The site on ApaG, a Co2+/Mg2+ efflux protein, poses a mixed chemical problem. Its strands expose aromatic and aliphatic side chains beside small hydroxyl residues, while a neighbouring loop presents a glutamate and two histidines. A binder has to cover the greasy patches while supplying partners for the polar groups it buries.

Target sequence: METATSSGIRIIVESVYSEHHSMPAASRYLYLYKISIRNLNPFPVQLQKRHWIITSGTGRVEHVWGEGVIGEYPLLATNEVFEYTSSCPLETAIGIMEGEYTFENKISGAYFEVEIPRFLLLAPILLN

Starting antibody Fv: VH: EVQLVESGGGVVQPGRSLRLSCAASGFTFSNYSMHWVRQAPGKGLEWVAVIFKYGSSPYYADSVKGRFTISRDNSKSTLYLQMNNLRAEDTAVYYCAREDWYYNPERMSLTDFFAYWGQGTLVTVSS VL: QSVLTQPPSVSAAPGQKVTISCSGSSSNIGSYKLSWYQQLPGTAPKLLIYDNNLRASGIPDRFSGSKSGTSATLGITGLQTGDEADYYCGTSGVFEKGPVFGGGTKLTVL

Predicted complex (target, then binder):
Amino acid sequence: METATSSGIRIIVESVYSEHHSMPAASRYLYLYKISIRNLNPFPVQLQKRHWIITSGTGRVEHVWGEGVIGEYPLLATNEVFEYTSSCPLETAIGIMEGEYTFENKISGAYFEVEIPRFLLLAPILLN
Amino acid sequence: EVQLVESGGGVVQPGRSLRLSCAASGFTFSNYSMHWVRQAPGKGLEWVAVIFKYGSSPYYADSVKGRFTISRDNSKSTLYLQMNNLRAEDTAVYYCAREDWYYNPERMSLTDFFAYWGQGTLVTVSS
Amino acid sequence: QSVLTQPPSVSAAPGQKVTISCSGSSSNIGSYKLSWYQQLPGTAPKLLIYDNNLRASGIPDRFSGSKSGTSATLGITGLQTGDEADYYCGTSGVFEKGPVFGGGTKLTVL
């Protein structure tokens, strides 16, 4: 479980390896992660964009840019929480995810970035 | 054509055991996680158990945990359910179902669903 | 155990439209994608919709699905007598959770 708070937004991440969606013999490892987002600002905010930085066990880095999360643009009042689950495929049994969300202050119209804390993706196979 | 055919259902007394089989054909069985889903007469669907494609770490509904064992033989393309200490509330049609999944790379989202079901086998637990 | 709530029955005349709702909580339907299954009398369930709104192979476009927050809807237009069946919503869990089904809705075509 990893946590970061930046620009008044708290991000909590949990991750787990999915054995049944993975095929290690074909170098396919799937990881699930759950993100919890809480707005600590005194104004409403809306998540507009995401940017993921994904580093595989070979050191290969991939950047993923997208609109919203899971096809949604969460609007959060003060202290409101949005939680979602998503997934990351890798070619390796180990990797790292990190990145940022872009939020909009719904009162001022200003955009600001929010840190997604770095978290490890680890398949149990490496522990044997 | 994907086919799933359950067998081994029947009438048994409470406290007895029964073993169900599901014969799979028309696909590479070893590439898929498999489930048992049951339906009591006049009732809705209840998930029972899953076994992953490599046979490790099967997972059970609380109502059957410790009494039922899911297993598979990939060389025979067959799924099994060993049902011990049967109770009247285990009376149901038992379906085997193949888990399919879809990954949307744009949303980075995953969904599991049951595209293929067998026709079921009836288990009746009565004294 | 998580519960997905569906109305126990709905009815409509041939040619009309019907909707079937499925509601739950953020811990089951809010975070997961939804599927819909049709069960004709005496038969196994059949997949209609997956990933909230994608039709399974061979399913006509008069069947549709949508999801918003903790609520989902199956829509059926051009209702036919052959549509008379039980309909189930379901989530397939992530994080090693088992699937959860709704209680089912009996559709009667009058």
């Amino acid at each position: 479980m990893e946590t970061a708070t930046s620009s008044g937004i708290r991000i909590i991440v949990e991750s787990v390896y999915s054995e049944h969606h993975s095929m290690p013999a074909a170098s396919r490892y799937l990881y699930l992660y759950k993100i919890s987002i809480r707005n600590l600002n005194p104004f409403p905010v809306q998540l507009q964009k995401r940017h993921w930085i994904i580093t595989s066990g070979t050191g290969r880095v991939e950047h993923v840019w997208g609109e919203g999360v899971i096809g949604e643009y969460p609007l959060l009042a003060t202290n409101e929480v949005f939680e979602y689950t998503s997934s990351c495929p890798l070619e390796t049994a180990i990797g790292i995810m990190e990145g940022e969300y872009t939020f909009e202050n719904k009162i001022s119209g200003a955009y600001f970035e929010v840190e997604i804390p770095r978290f490890l993706l680890l398949a149990p196979i490496l522990l044997n | 054509e994907v086919q799933l055919v359950e067998s081994g259902g029947g009438v048994v007394q409470p406290g007895r055991s029964l073993r169900l089989s599901c014969a799979a054909s028309g696909f590479t069985f070893s590439n898929y996680s498999m489930h048992w889903v049951r339906q009591a007469p006049g009732k809705g669907l209840e998930w029972v158990a899953v076994i992953f494609k490599y046979g490790s770490s099967p997972y059970y509904a609380d109502s059957v945990k410790g009494r039922f064992t899911i297993s598979r033989d990939n060389s025979k393309s067959t799924l099994y359910l060993q049902m011990n200490n049967l109770r009247a509330e285990d009376t149901a049609v038992y379906y085997c179902a193949r888990e399919d999944w879809y990954y949307n790379p744009e949303r980075m989202s995953l969904t599991d669903f049951f595209a293929y079901w067998g026709q079921g086998t009836l288990v009746t637990v009565s004294s | 155990q998580s519960v997905l709530t569906q109305p126990p029955s709905v009815s409509a005349a041939p040619g009309q439209k019907v909707t079937i709702s499925c509601s739950g909580s953020s811990s089951n339907i809010g975070s997961y994608k939804l599927s819909w299954y049709q069960q004709l009398p005496g038969t196994a369930p059949k997949l209609l919709i997956y990933d909230n709104n994608l039709r399974a192979s061979g399913i006509p476009d008069r069947f549709s699905g949508s999801k918003s927050g903790t609520s989902a809807t199956l829509g059926i237009t051009g209702l036919q007598t052959g549509d008379e069946a039980d309909y189930y919503c379901g989530t397939s869990g992530v994080f090693e959770k088992g699937p959860v089904f709704g209680g089912g809705t009996k559709l009667t075509v009058l």

Each chain is numbered sequentially, and antibody residues are marked heavy or light. All structures and binding effects here come from computation rather than experiment. Each candidate modifies the template, the best design so far.

## Candidate 1: heavy 53

Heavy Lys53 to Tyr, in CDR-H2, is predicted to bind better and becomes the template. Both residues hydrogen-bond to the backbone of target Ser22, so the contacts leave the gain unexplained. A neutral ring may suit this loop better than a flexible cation.

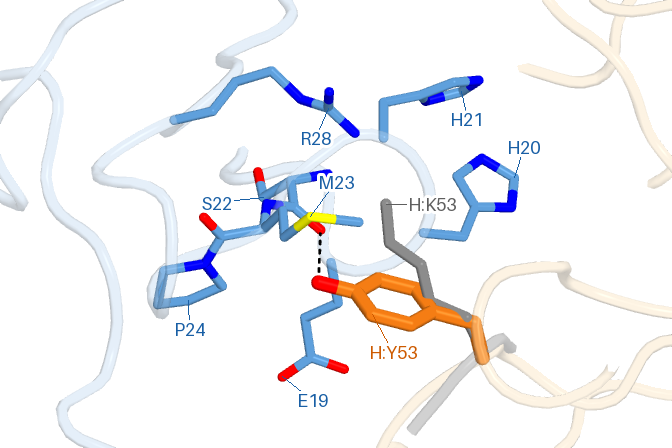
Heavy Lys53 to Tyr beside target Ser22 and Met23, with the old side chain gray, the new one orange and target residues blue. Each close-up shows one of several predicted models, with close polar atoms joined by dashes; the text goes by what most predictions agree on, which may be fewer bonds.

## Candidate 2: light 95

Light Phe95 to Trp, in CDR-L3, ranks about level and is not kept. The indole retains target Val16, Tyr33 and Lys34, reaches Glu14 and Ser15, and hydrogen-bonds to Thr85. The wider footprint brings no predicted benefit.

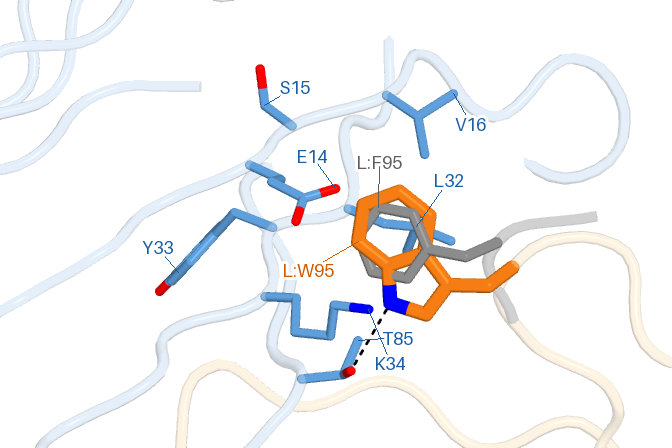
Light Phe95 to Trp with target Val16, Tyr33, Lys34 and Thr85.

## Candidate 3: heavy 103

Heavy Tyr103 to Met, in CDR-H3, scores far below the template. Tyrosine rests against target Ser87 and Pro89, whereas the methionine variant cannot be placed reliably. Aromatic rings stack well on proline, which a flexible thioether probably cannot match.

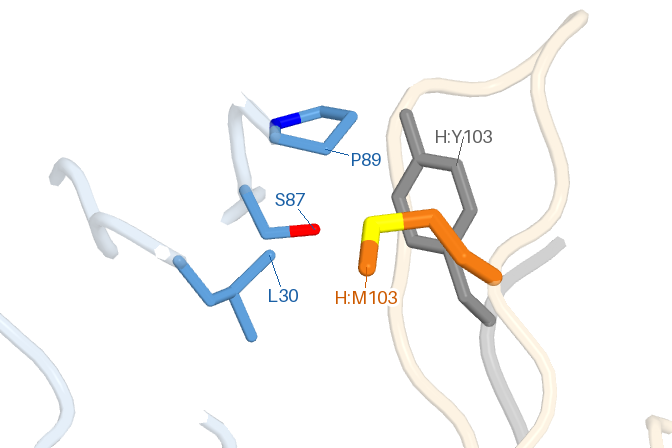
Heavy Tyr103 to Met near target Leu30, Ser87 and Pro89.

## Candidate 4: heavy 109

Changing heavy Ser109 to Lys, in CDR-H3, makes binding far less likely, by the model. Serine only grazes target Ser86 and Ser87, and lysine yields no trustworthy complex. There may be too little room here for a long, charged side chain.

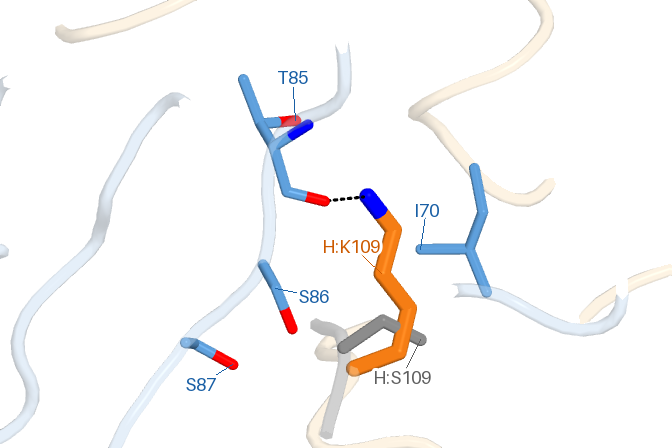
Heavy Ser109 to Lys near target Ile70, Ser86 and Ser87.

## Candidate 5: heavy 99, light 33

Together, heavy Glu99 to Asp in CDR-H3 and light Lys33 to Gly in CDR-L1 rank far better, and both enter the template. The shorter acid keeps its hydrogen bond to target His20 and now packs against it, while heavy Ser33 gains a bond to the same histidine. Light 33 gives up a faint contact with target Thr85, and light Lys67 loses its salt bridge to target Glu72. A closer fit around the histidine is a plausible cause, but neither change is tested alone.

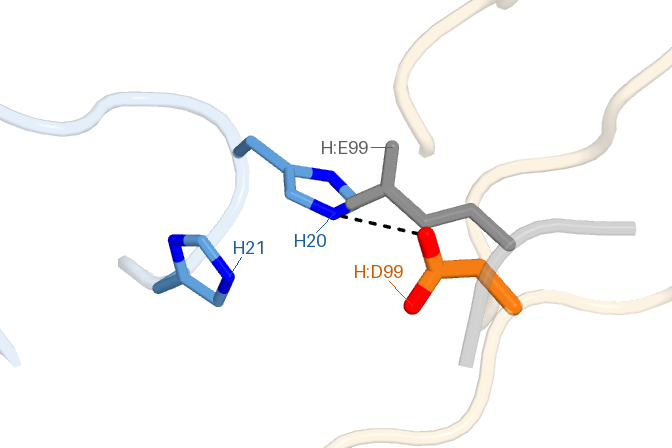
Heavy Glu99 to Asp beside target His20 and His21.

## Candidate 6: heavy 56 and 112

Heavy Ser56 to Asp in CDR-H2, with heavy Asp112 to Ser in CDR-H3, is predicted to bind far worse. Heavy 56 loses its hydrogen bond to target Glu19, perhaps through repulsion between acids. Heavy Asp112 bonds to target His20 and His21, but serine holds only the latter and no longer packs against it. Either loss could be responsible.

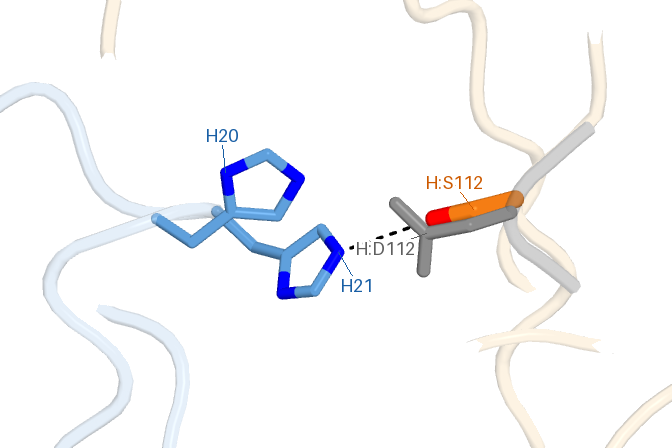
Heavy Asp112 to Ser beside target His20 and His21.

## Candidate 7: heavy 107

Heavy Arg107 to Leu, in CDR-H3, is predicted to be harmless but no help, so arginine stays. Both lie against target Ile70, suggesting that this contact uses hydrocarbon surface and needs no charge.

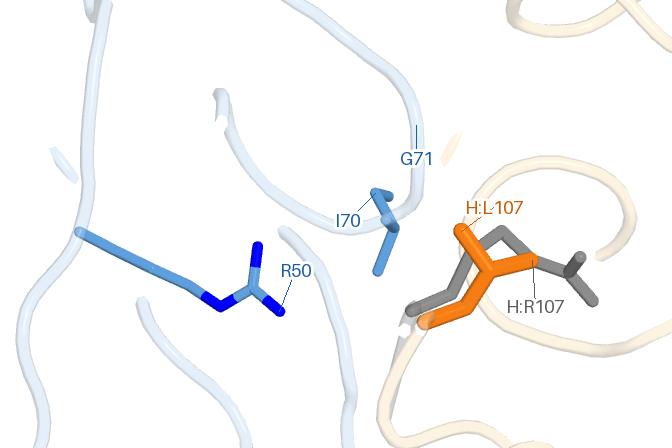
Heavy Arg107 to Leu with target Arg50, Ile70 and Gly71.

## Candidate 8: light 31

Light Ser31 to Tyr, in CDR-L1, ranks far worse. The ring covers target Tyr84 and Thr85 but forfeits serine's hydrogen bond to the Thr85 backbone. Light Ser26 also loses its bond to the target Glu83 backbone, and light Val94 leaves target His21 and Leu32. The bulk seems to displace neighbouring light-chain contacts.

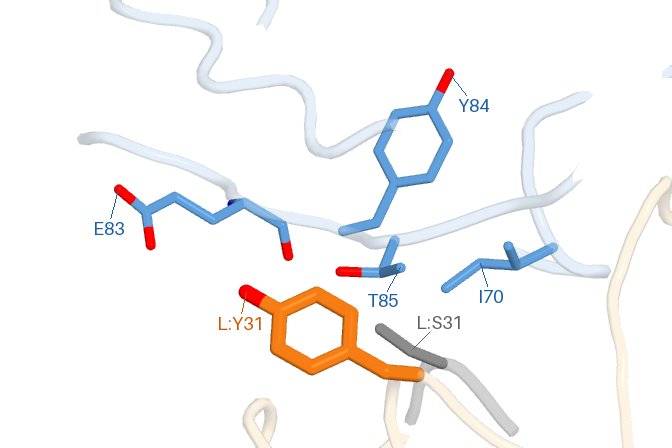
Light Ser31 to Tyr near target Glu83, Tyr84 and Thr85.

## Candidate 9: heavy 53

Heavy Tyr53 to Trp scores about the same, leaving the template unchanged. Tyrosine engages target Ser22 and Met23; tryptophan bonds to the target backbone at Glu19, His20 and Ser22 and covers His20, Met23 and Pro24. The loop apparently accepts either ring.

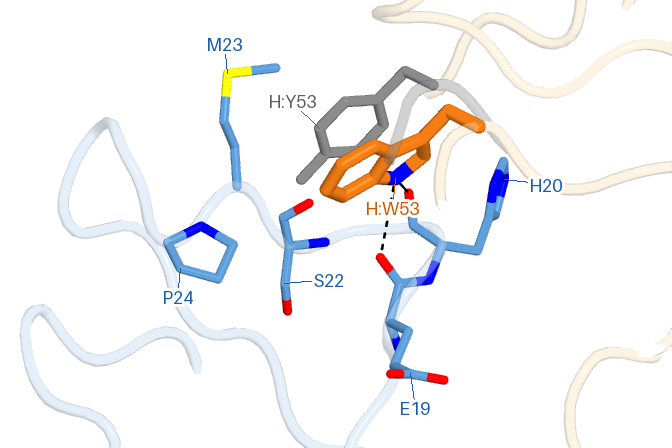
Heavy Tyr53 to Trp among target Glu19, His20, Ser22, Met23 and Pro24.

## Candidate 10: heavy 109 and 112

Pairing heavy Ser109 to Tyr with heavy Asp112 to Ile is predicted to be very harmful. No dependable structure results, so the cause is uncertain. Tyrosine may crowd target Ser86 and Ser87, and isoleucine's side chain cannot replace the acid's hydrogen bonds to the target histidines.

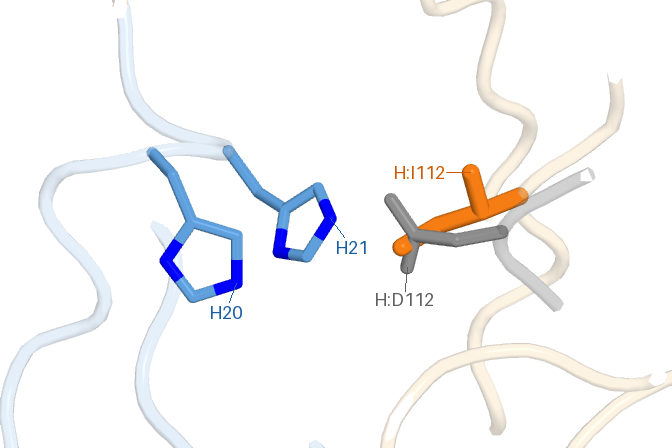
Heavy Asp112 to Ile near target His20 and His21.

## Candidate 11: heavy 52, 107, 109 and 110

Heavy Phe52 to Leu, Arg107 to Tyr, Ser109 to Thr and Leu110 to Val jointly score above the template, and all are kept. In CDR-H2, heavy Leu52 preserves packing on target His20. Heavy Tyr107 extends from target Ile70 to Gly71 and bonds through its backbone to Ser86. Heavy Thr109 remains a glancing contact, while heavy Val110 keeps target His21 but releases Leu30 and Ser87. Heavy Tyr54 also gains a hydrogen bond to target Glu19. No single change can claim the improvement.

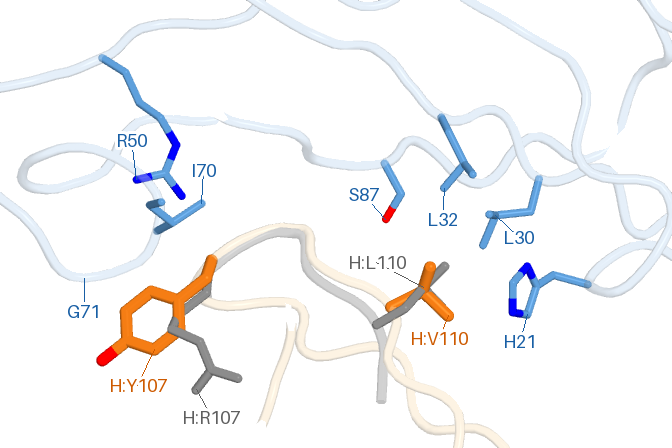
Heavy Leu110 to Val and Arg107 to Tyr with target His21, Leu30, Ile70 and Gly71.

## Candidate 12: heavy 107, light 96

Heavy Tyr107 to Arg, with light Glu96 to Met in CDR-L3, leaves the ranking about where it is, and neither is adopted. Arginine reproduces tyrosine's contacts, and neither residue at light 96 steadily touches the target. The tyrosine is therefore probably dispensable to the preceding gain.

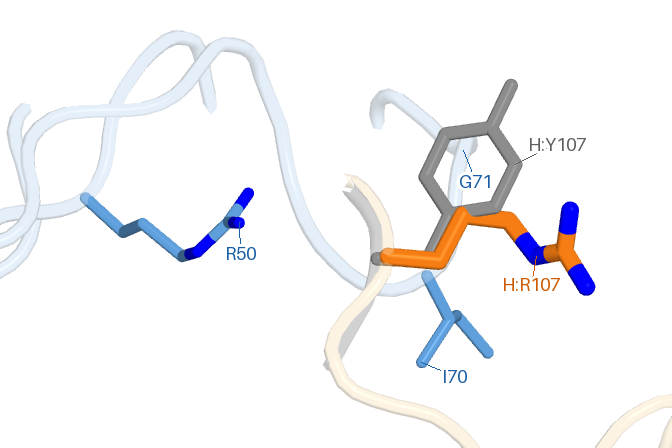
Heavy Tyr107 to Arg with target Arg50, Ile70 and Gly71.

## Candidate 13: light 30

Light Gly30 to Ala, in CDR-L1, is predicted to be helpful and is carried forward. Glycine skims target Ile70 and Glu72, alanine only Ile70, and light Phe95 shifts from target Val16 to His20. Direct contacts explain little; alanine may steady its own loop by restricting the backbone.

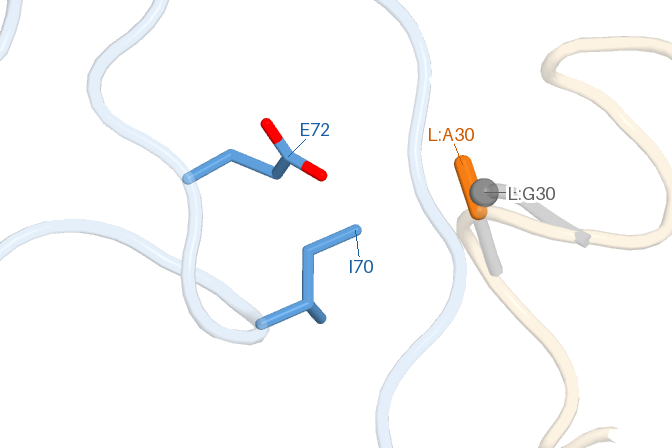
Light Gly30 to Ala near target Ile70 and Glu72.

## Candidate 14: heavy 57, light 95

With heavy Ser57 to Thr in CDR-H2 and light Phe95 to Trp, the design ranks worse. Threonine loses serine's hydrogen bond to target Glu19, and light 95 trades target His20 for Val16, Leu32, Tyr33 and Lys34. Tryptophan's earlier neutrality casts suspicion on threonine, but the template now differs, and both changes remove contact with the target loop.

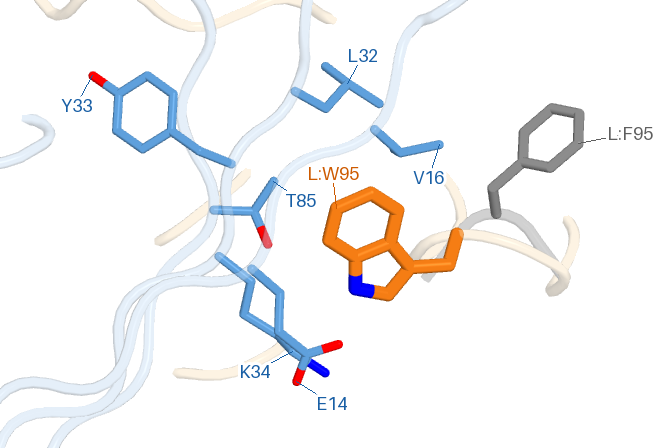
Light Phe95 to Trp near target Val16, Leu32, Tyr33 and Lys34, with the old binder laid onto the new pose.

## Candidate 15: heavy 53 and 101

Heavy Tyr53 to Leu plus heavy Trp101 to Tyr, in CDR-H3, is less likely to bind, by the model. Leucine loses the backbone bond to target Ser22 and the packing on Met23. Heavy Tyr101 keeps target His21 and bonds to its backbone, but misses Arg28. Reduced aromatic coverage at either position could explain the decline.

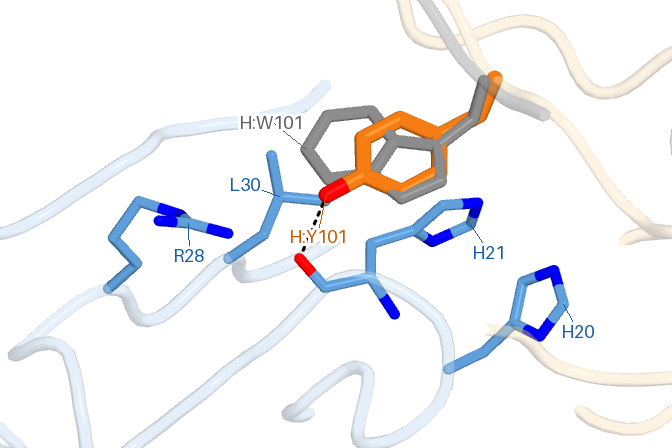
Heavy Trp101 to Tyr with target His21, Arg28 and Leu30.

## Candidate 16: heavy 52 and 101

Heavy Leu52 to Ile with heavy Trp101 to Glu scores below the template. Isoleucine keeps the contacts with target Glu19 and His20. Glutamate still meets target His21 but loses Arg28 despite their opposite charges. The arginine may prefer a broad aromatic face, although that change is not isolated.

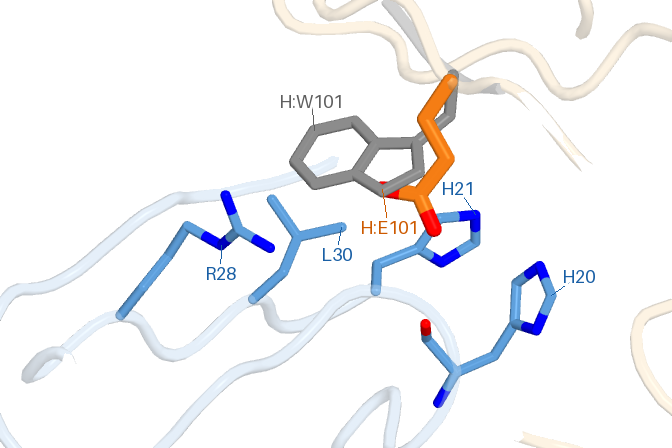
Heavy Trp101 to Glu with target His21, Arg28 and Leu30.

## The resulting design

Candidate 13 is the best overall, ranking far above the start with a confidently predicted interface. It carries heavy Leu52, Tyr53, Asp99, Tyr107, Thr109 and Val110, plus light Ala30 and Gly33.

Final sequence: VH: EVQLVESGGGVVQPGRSLRLSCAASGFTFSNYSMHWVRQAPGKGLEWVAVILYYGSSPYYADSVKGRFTISRDNSKSTLYLQMNNLRAEDTAVYYCARDDWYYNPEYMTVTDFFAYWGQGTLVTVSS VL: QSVLTQPPSVSAAPGQKVTISCSGSSSNIASYGLSWYQQLPGTAPKLLIYDNNLRASGIPDRFSGSKSGTSATLGITGLQTGDEADYYCGTSGVFEKGPVFGGGTKLTVL

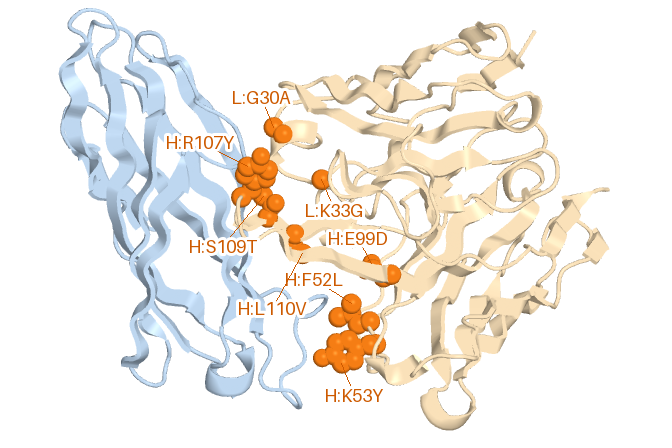
The final complex, with the target pale blue, the binder pale orange and side chains that differ from the start as orange spheres.

The predictions favor surrounding the target loop from Glu19 to Met23. That means aspartates at heavy 99 and 112 for its histidines, hydroxyl groups at heavy Tyr54 and Ser57 for its glutamate, an aromatic ring at heavy 53, and heavy Trp101 against target His21 and Arg28. Several of these preferences rest on combined changes.

Along the strands, they favor heavy Tyr103 on target Pro89 and small hydroxyl residues at heavy 109 and light 31. Heavy Met108, never varied, covers target Trp52 and pairs backbones with Ser87. Heavy 107 tolerates arginine, leucine or tyrosine against target Ile70, and alanine is preferred to glycine at light 30.

The predictions disfavor bulk beside target Thr85 to Ser87 and combinations that sacrifice hydrogen bonds to the histidine loop. A larger ring at heavy 53 or light 95 adds contacts without improving predicted binding.